The target was a DUF4258 domain-containing protein from Chloroflexota: MSANLVITDHARQRMARRNVSKQQLSFILEHGEETHCAGARLVHLRRKDIPEPLRRVDKFARLEGVTVVLSSDSPTVMTVWRNRRHGLRRIRDKPRYSC

The starting binder was a nanobody (VHH): QVQLVEYGGGSVQAGGYLRLSCVASGSTSILGAMGWYRQAPGKERELVASIYSYGLAKYADSVKGRFTISRDNAKNTVYLQMNSLKPEDTAVYYCAAKRFNRREFAYWGQGTQVTVSS

The site centered on a helical stretch of the target from Gln23 to His31, flanked by Leu54 and Phe60, the strand residue Glu34, and loops near the N-terminus and Pro75. The nanobody approached with all three complementarity-determining regions (CDRs). Numbering is sequential along each chain, not by an antibody scheme. Every structure and binding outcome here was computed, and none was measured.

## Variant 1: Ala33Tyr

Ala33 in CDR1 hydrogen-bonded through its backbone to target Glu30. With tyrosine there, predicted affinity fell. That bond survived, but binder Asn101 lost its backbone bond to Glu30, and binder Leu56 left target Leu54. The ring added no contact and may have crowded neighboring loops.

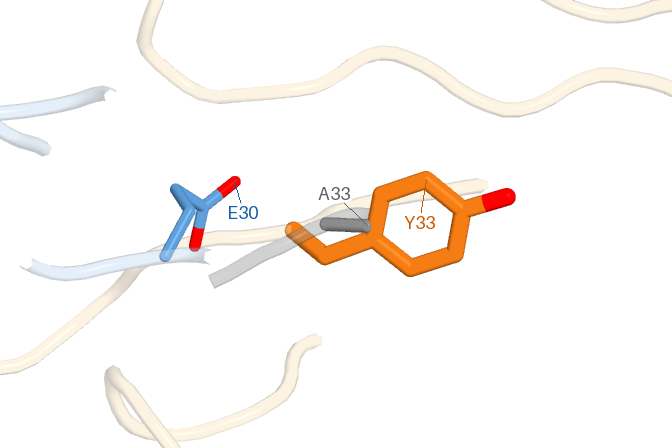
Ala33Tyr beside target Glu30, with the old side chain gray, the new one orange and target residues blue. The close-ups each come from a single predicted structure, whose polar contacts are dashed; the description keeps to bonds found in a majority of the models.

## Variant 2: Phe100Leu

Phe100 in CDR3 rested against target Leu29 and Glu30. Leucine made a far poorer predicted binder. It reached the same residues, but the nanobody shifted, and binder Tyr54 lost its packing against target Ser26 and Glu30. Keeping local contacts did not guarantee keeping the wider interface.

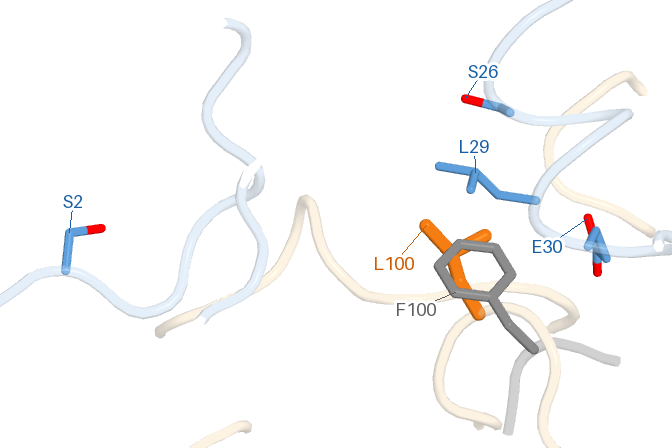
Phe100Leu with target Ser26, Leu29 and Glu30.

## Variant 3: Phe100Ser

The same phenylalanine, lying against target Leu29 and Glu30, became a small polar serine. Predicted affinity was about unchanged, and the mutation was not kept. Serine touched only Glu30, while binder Leu56 gained target Phe60 and binder Asn101 gained target His31. These gains may have offset the losses, so the ring was apparently dispensable here.

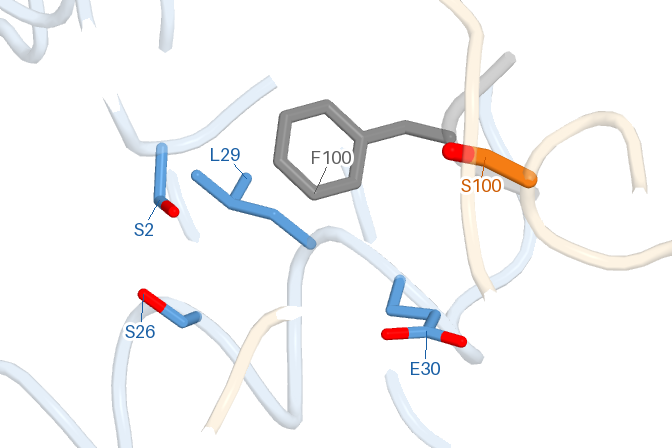
Phe100Ser with target Ser26, Leu29 and Glu30.

## Variant 4: Tyr54Lys

Tyr54 in CDR2 nestled among target Gln23, Ser26, Phe27, Glu30, His31 and Phe60, hydrogen-bonding to His31 and, through its backbone, to Gln23. The predicted effect of lysine was strongly negative. No reliable binding arrangement emerged, suggesting that a flexible, charged chain could not replace the ring in this partly aromatic pocket.

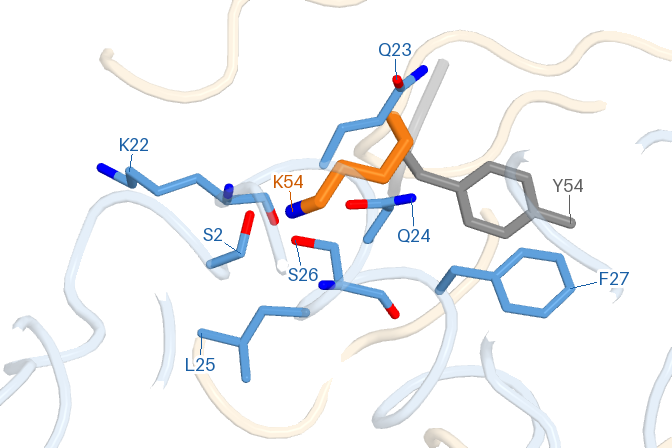
Tyr54Lys, overlaid on the earlier pose, with target Gln23, Ser26 and Phe27.

## Variant 5: Tyr54Asp

Aspartate next replaced the tyrosine that lay against target Phe27, His31 and Phe60. Predicted affinity fell sharply, and the complex could not be modelled with confidence. A short carboxylate would probably leave the pocket underfilled and place negative charge near target Glu30.

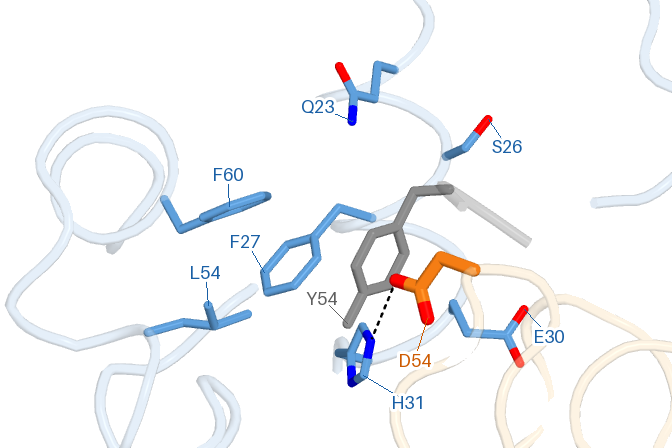
Tyr54Asp with target Phe27, Glu30, His31 and Phe60.

## Variant 6: Ala33Phe

Binder Ala33, with its backbone bond to target Glu30, became phenylalanine. This variant underperformed in silico. The new residue made no consistent target contact, and binder Asn101 again lost its backbone bond to Glu30. Since tyrosine behaved similarly, ring bulk seemed a likelier cause than the hydroxyl.

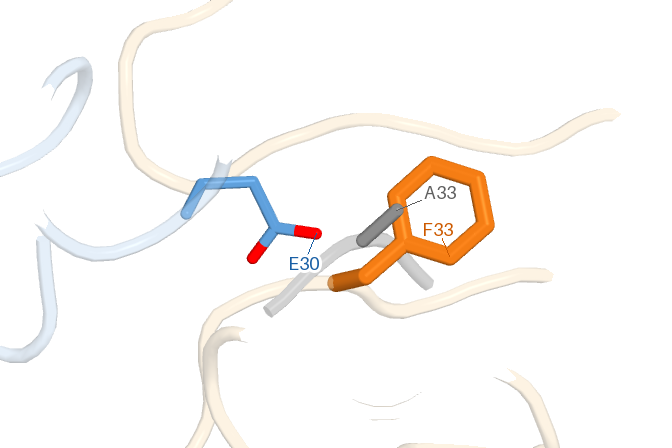
Ala33Phe beside target Glu30.

## Variant 7: Ile30Val and Phe100Glu

Ile30 in CDR1 only grazed target Met1, while binder Phe100 met target Leu29 and Glu30. Changing them to valine and glutamate had a strongly negative predicted effect. The nanobody moved, Val30 found no lasting partner, and Glu100 lay against target Glu30. Repulsion between those acids was plausible, but neither mutation was tested alone.

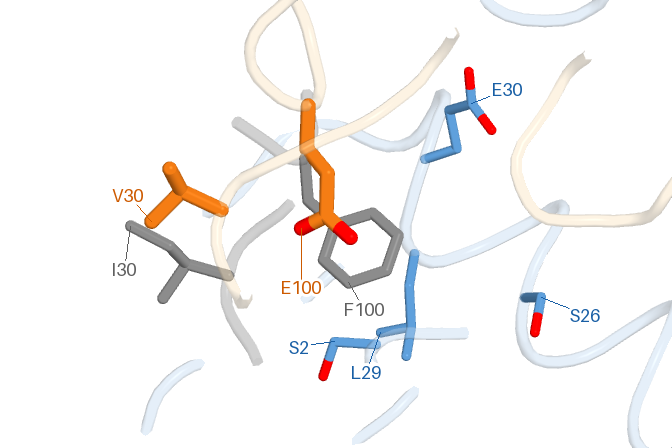
Ile30Val and Phe100Glu, with target Ser26, Leu29 and Glu30.

## Variant 8: Tyr52Leu

Tyr52 in CDR2 leaned on target Glu30 and His31. With leucine, predicted affinity fell steeply. The His31 contact vanished, as did hydrogen bonds from binder Ala33 and Ser53 to Glu30, and a new salt bridge from binder Lys98 to Glu30 did not compensate. The flat ring probably supported the fit against the helix.

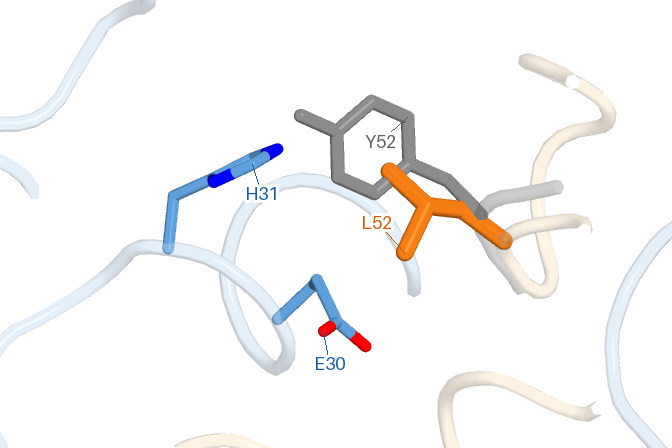
Tyr52Leu with target Glu30 and His31.

## Variant 9: Leu56Val

Leu56 in CDR2 touched target Leu54. Shortening it to valine gave a better predicted binder, which became the running best. Val56 sat against target Phe60 instead, so the compact, branched side chain may have fitted this hydrophobic patch more comfortably.

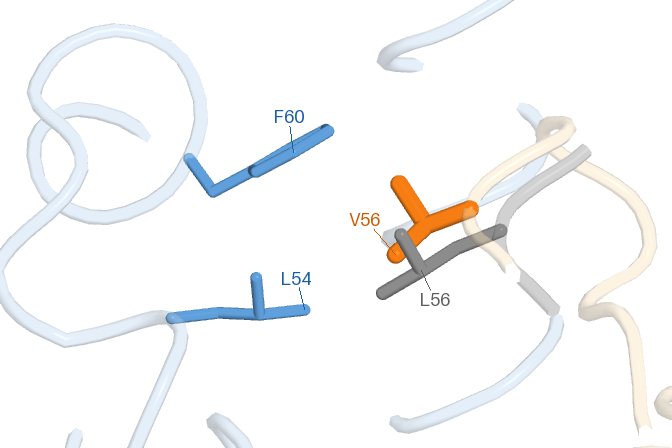
Leu56Val with target Leu54 and Phe60.

## Variant 10: Asn101Arg

In the running best, Asn101 in CDR3 shared a backbone hydrogen bond with target Glu30. Arginine raised predicted affinity and was carried forward alongside Val56. It kept that bond, added one to the backbone of target Leu29, lay along target Gly32 and Val43, and formed a salt bridge with target Glu34. Its reach and charge apparently outweighed the closeness of the positive target Arg41.

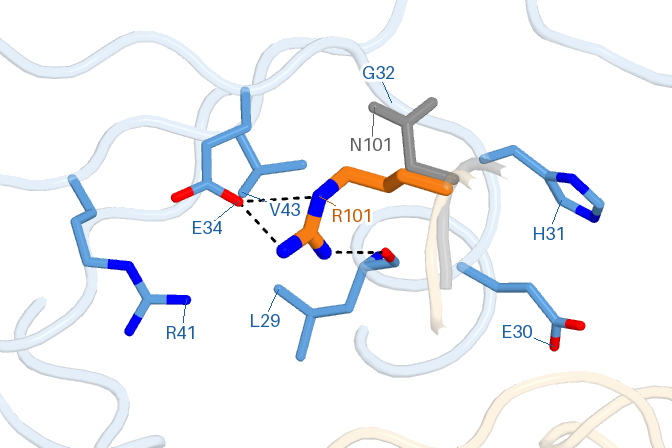
Asn101Arg with target Leu29, Glu30, Glu34, Arg41 and Val43.

## Variant 11: Ala33Asn

Binder Ala33, still bonded through its backbone to target Glu30, became asparagine. The predicted effect was roughly neutral, so alanine stayed. Asn33 kept the bond and added nothing, consistent with a position that accepted a modest side chain more readily than a ring.

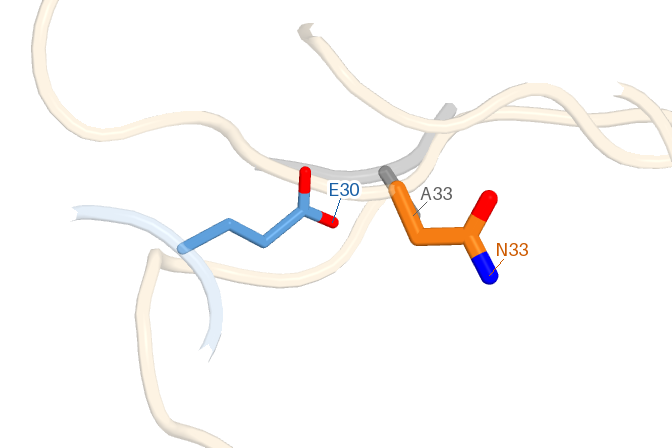
Ala33Asn beside target Glu30.

## Variant 12: Tyr54Val

Binder Tyr54, whose contacts now included target Leu54 as well as Phe27, His31 and Phe60, was changed to valine. The variant greatly underperformed in silico, with no dependable placement on the target. Valine was hydrophobic, but probably too short to span the pocket, and it had no hydroxyl to offer His31.

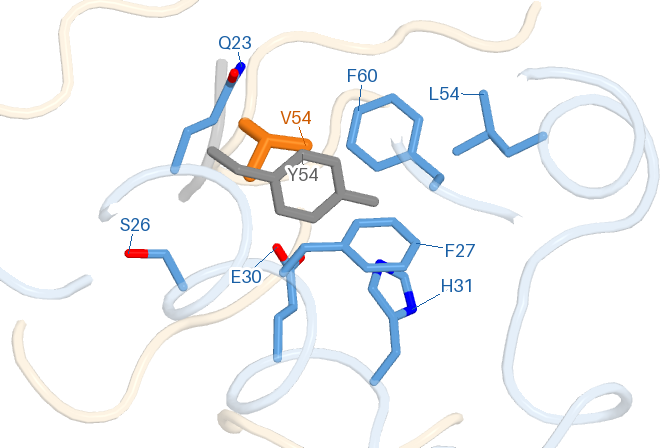
Tyr54Val with target Phe27, His31, Leu54 and Phe60.

## Variant 13: Lys98Arg and Arg102Ser

Neither Lys98 nor Arg102 in CDR3 held a consistent target contact. With arginine at 98 and serine at 102, predicted affinity rose, and the pair joined the running best. Arg98 formed a salt bridge with target Glu30, while Ser102 stayed unengaged. Binder Phe100 gained target Leu5 and Ser26, and binder Ile30 met target Pro75, although binder Ala33 and Ser53 lost their backbone bonds to Glu30. The salt bridge may have helped, but the two mutations were never separated.

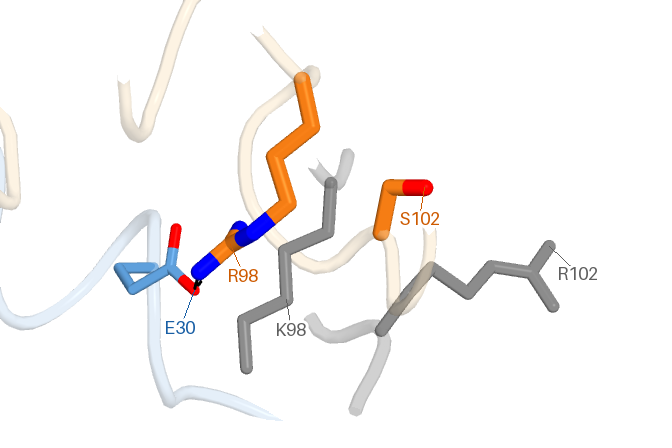
Lys98Arg and Arg102Ser, with target Glu30.

## Variant 14: Ser29Thr and Tyr54His

Ser29 in CDR1 brushed target Asn4, Leu5, Val6 and Pro75, while binder Tyr54 filled the pocket by target Phe27 and His31. Threonine and histidine in their places made a much poorer predicted binder, without a trustworthy pose. Earlier substitutions at 54 cast suspicion on the smaller, more polar histidine ring, though Thr29 could have contributed.

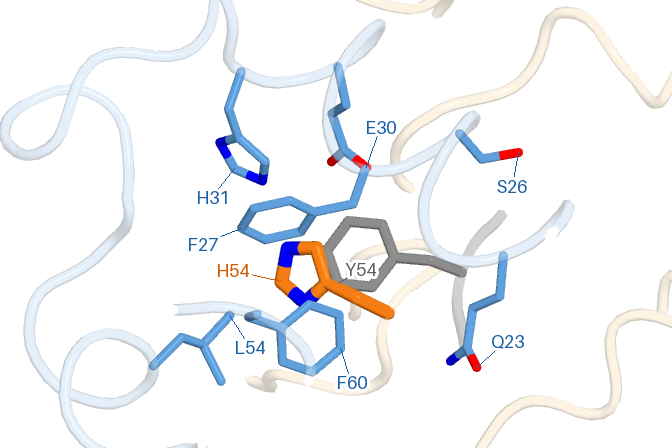
Tyr54His, from the variant also carrying Ser29Thr, with target Phe27, His31 and Phe60.

## Variant 15: Tyr54Ile

Isoleucine took the place of binder Tyr54 among target Phe27, His31, Leu54 and Phe60. Predicted affinity dropped heavily, and the docking was again uncertain. Being larger than valine was not enough, suggesting that the pocket needed tyrosine's flat shape, its hydrogen bond, or both.

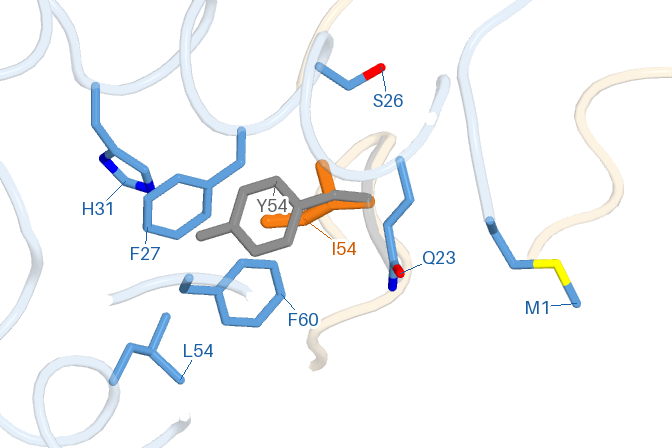
Tyr54Ile, overlaid on the earlier pose, with target Phe27, His31, Leu54 and Phe60.

## Variant 16: Phe100Tyr

Binder Phe100 now lay across target Leu5, Ser26, Leu29 and Glu30. Tyrosine performed about equally in silico and was not adopted. It preserved those contacts and hydrogen-bonded to Ser26. A new hydrogen bond can bring little net gain, perhaps because it replaces bonds to water.

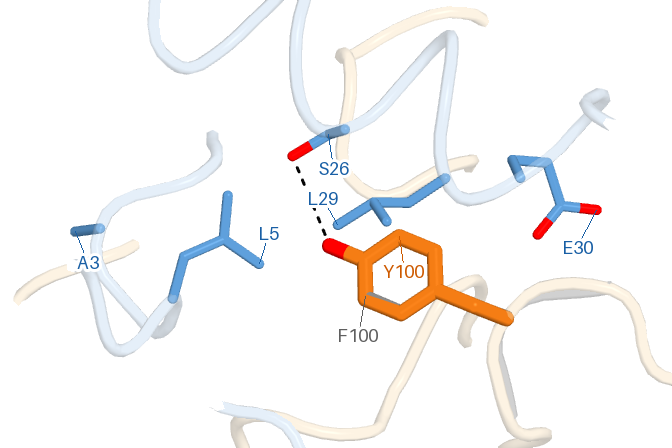
Phe100Tyr with target Leu5, Ser26, Leu29 and Glu30.

## Variant 17: Phe100Met and Arg101Met

Methionine replaced both binder Phe100, which covered target Leu5, Ser26, Leu29 and Glu30, and binder Arg101, which paired with target Glu34. The predicted effect was strongly negative. Met100 kept the same neighbors and Met101 reached target Val43 and Leu70, but the nanobody shifted. The hydrogen bonds and salt bridge at 101 disappeared, as did binder Arg98's bridge to Glu30. Hydrophobic contact seemed a poor substitute, though the blame could not be divided between the mutations.

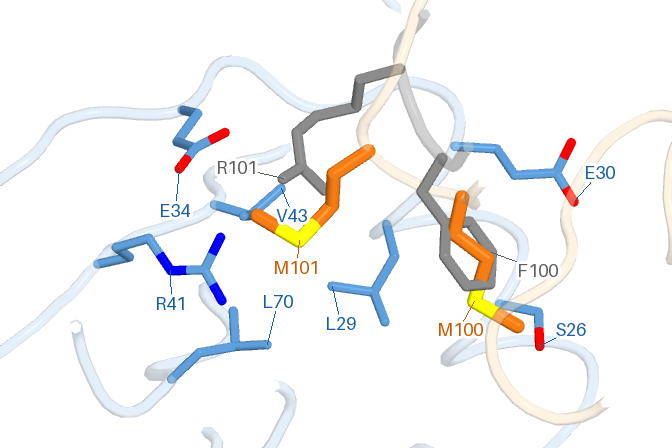
Phe100Met and Arg101Met, with target Leu29, Glu30, Glu34, Val43 and Leu70.

## Variant 18: Ser29Asn and Phe100Lys

Binder Ser29, which skimmed the target's N-terminal loop and Pro75, became asparagine, and binder Phe100, spanning target Leu5, Ser26, Leu29 and Glu30, became lysine. The result was a poorer predicted binder. In an altered pose, Asn29 grazed target Met1 and Ser2, and Lys100 touched only Glu30. Binder Arg98 lost its salt bridge, which may have mattered, but either mutation could have been responsible.

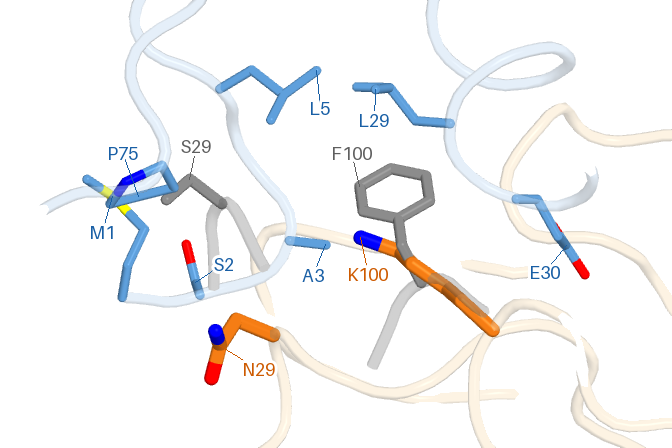
Ser29Asn and Phe100Lys, with target Met1, Ser2, Leu5, Leu29 and Glu30.

## Variant 19: Phe100Thr

Threonine replaced binder Phe100 over target Leu5, Ser26, Leu29 and Glu30. Predicted affinity fell. The nanobody resettled with Thr100 against target Met1 and Glu30, and binder Ala33 and Ser53 regained bonds to Glu30 while Arg98 lost its bridge. The ring may have steadied the arrangement that arose with Arg98, which would explain why serine had been tolerated earlier.

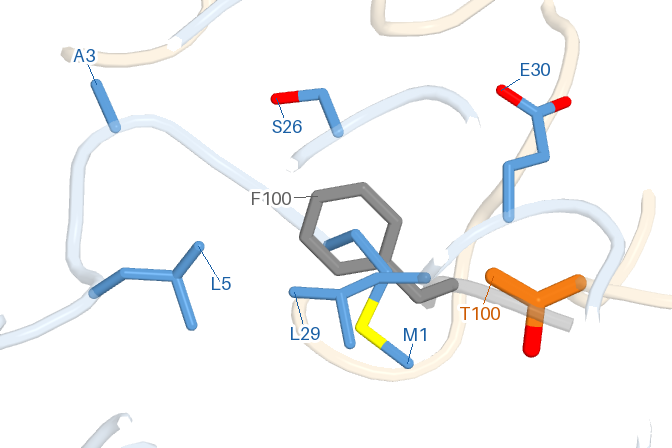
Phe100Thr with target Met1, Leu5, Ser26, Leu29 and Glu30.

## What the predictions favored

The best design overall was variant 13, carrying Leu56Val, Lys98Arg, Asn101Arg and Arg102Ser. It was a far better predicted binder than the start, with a confidently modelled interface.

Its sequence was: QVQLVEYGGGSVQAGGYLRLSCVASGSTSILGAMGWYRQAPGKERELVASIYSYGVAKYADSVKGRFTISRDNAKNTVYLQMNSLKPEDTAVYYCAARRFRSREFAYWGQGTQVTVSS

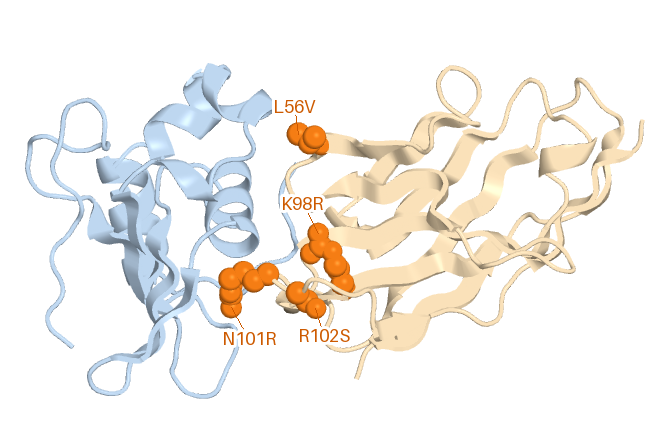
The final complex, with the target pale blue, the binder pale orange and the side chains that differ from the start as orange spheres.

The predictions favored a binder that gripped the target helix with aromatic rings and met its acidic residues with arginines. Tyr54 was the clearest requirement, filling the pocket by target Phe27, His31 and Phe60, with Tyr52 alongside against Glu30 and His31. A compact valine at 56 suited target Phe60. Arginine at 101 reached target Glu34, and arginine at 98, tested only together with Ser102, paired with target Glu30.

At binder position 100, phenylalanine or tyrosine best covered the patch around target Leu5 and Leu29. Serine was tolerated in the starting design, and the contacts did not fully explain why leucine fared so much worse. The predictions argued against replacing Tyr54, putting leucine at 52 or a bulky ring at 33, and trading the CDR3 phenylalanine and arginine together for purely hydrophobic contact.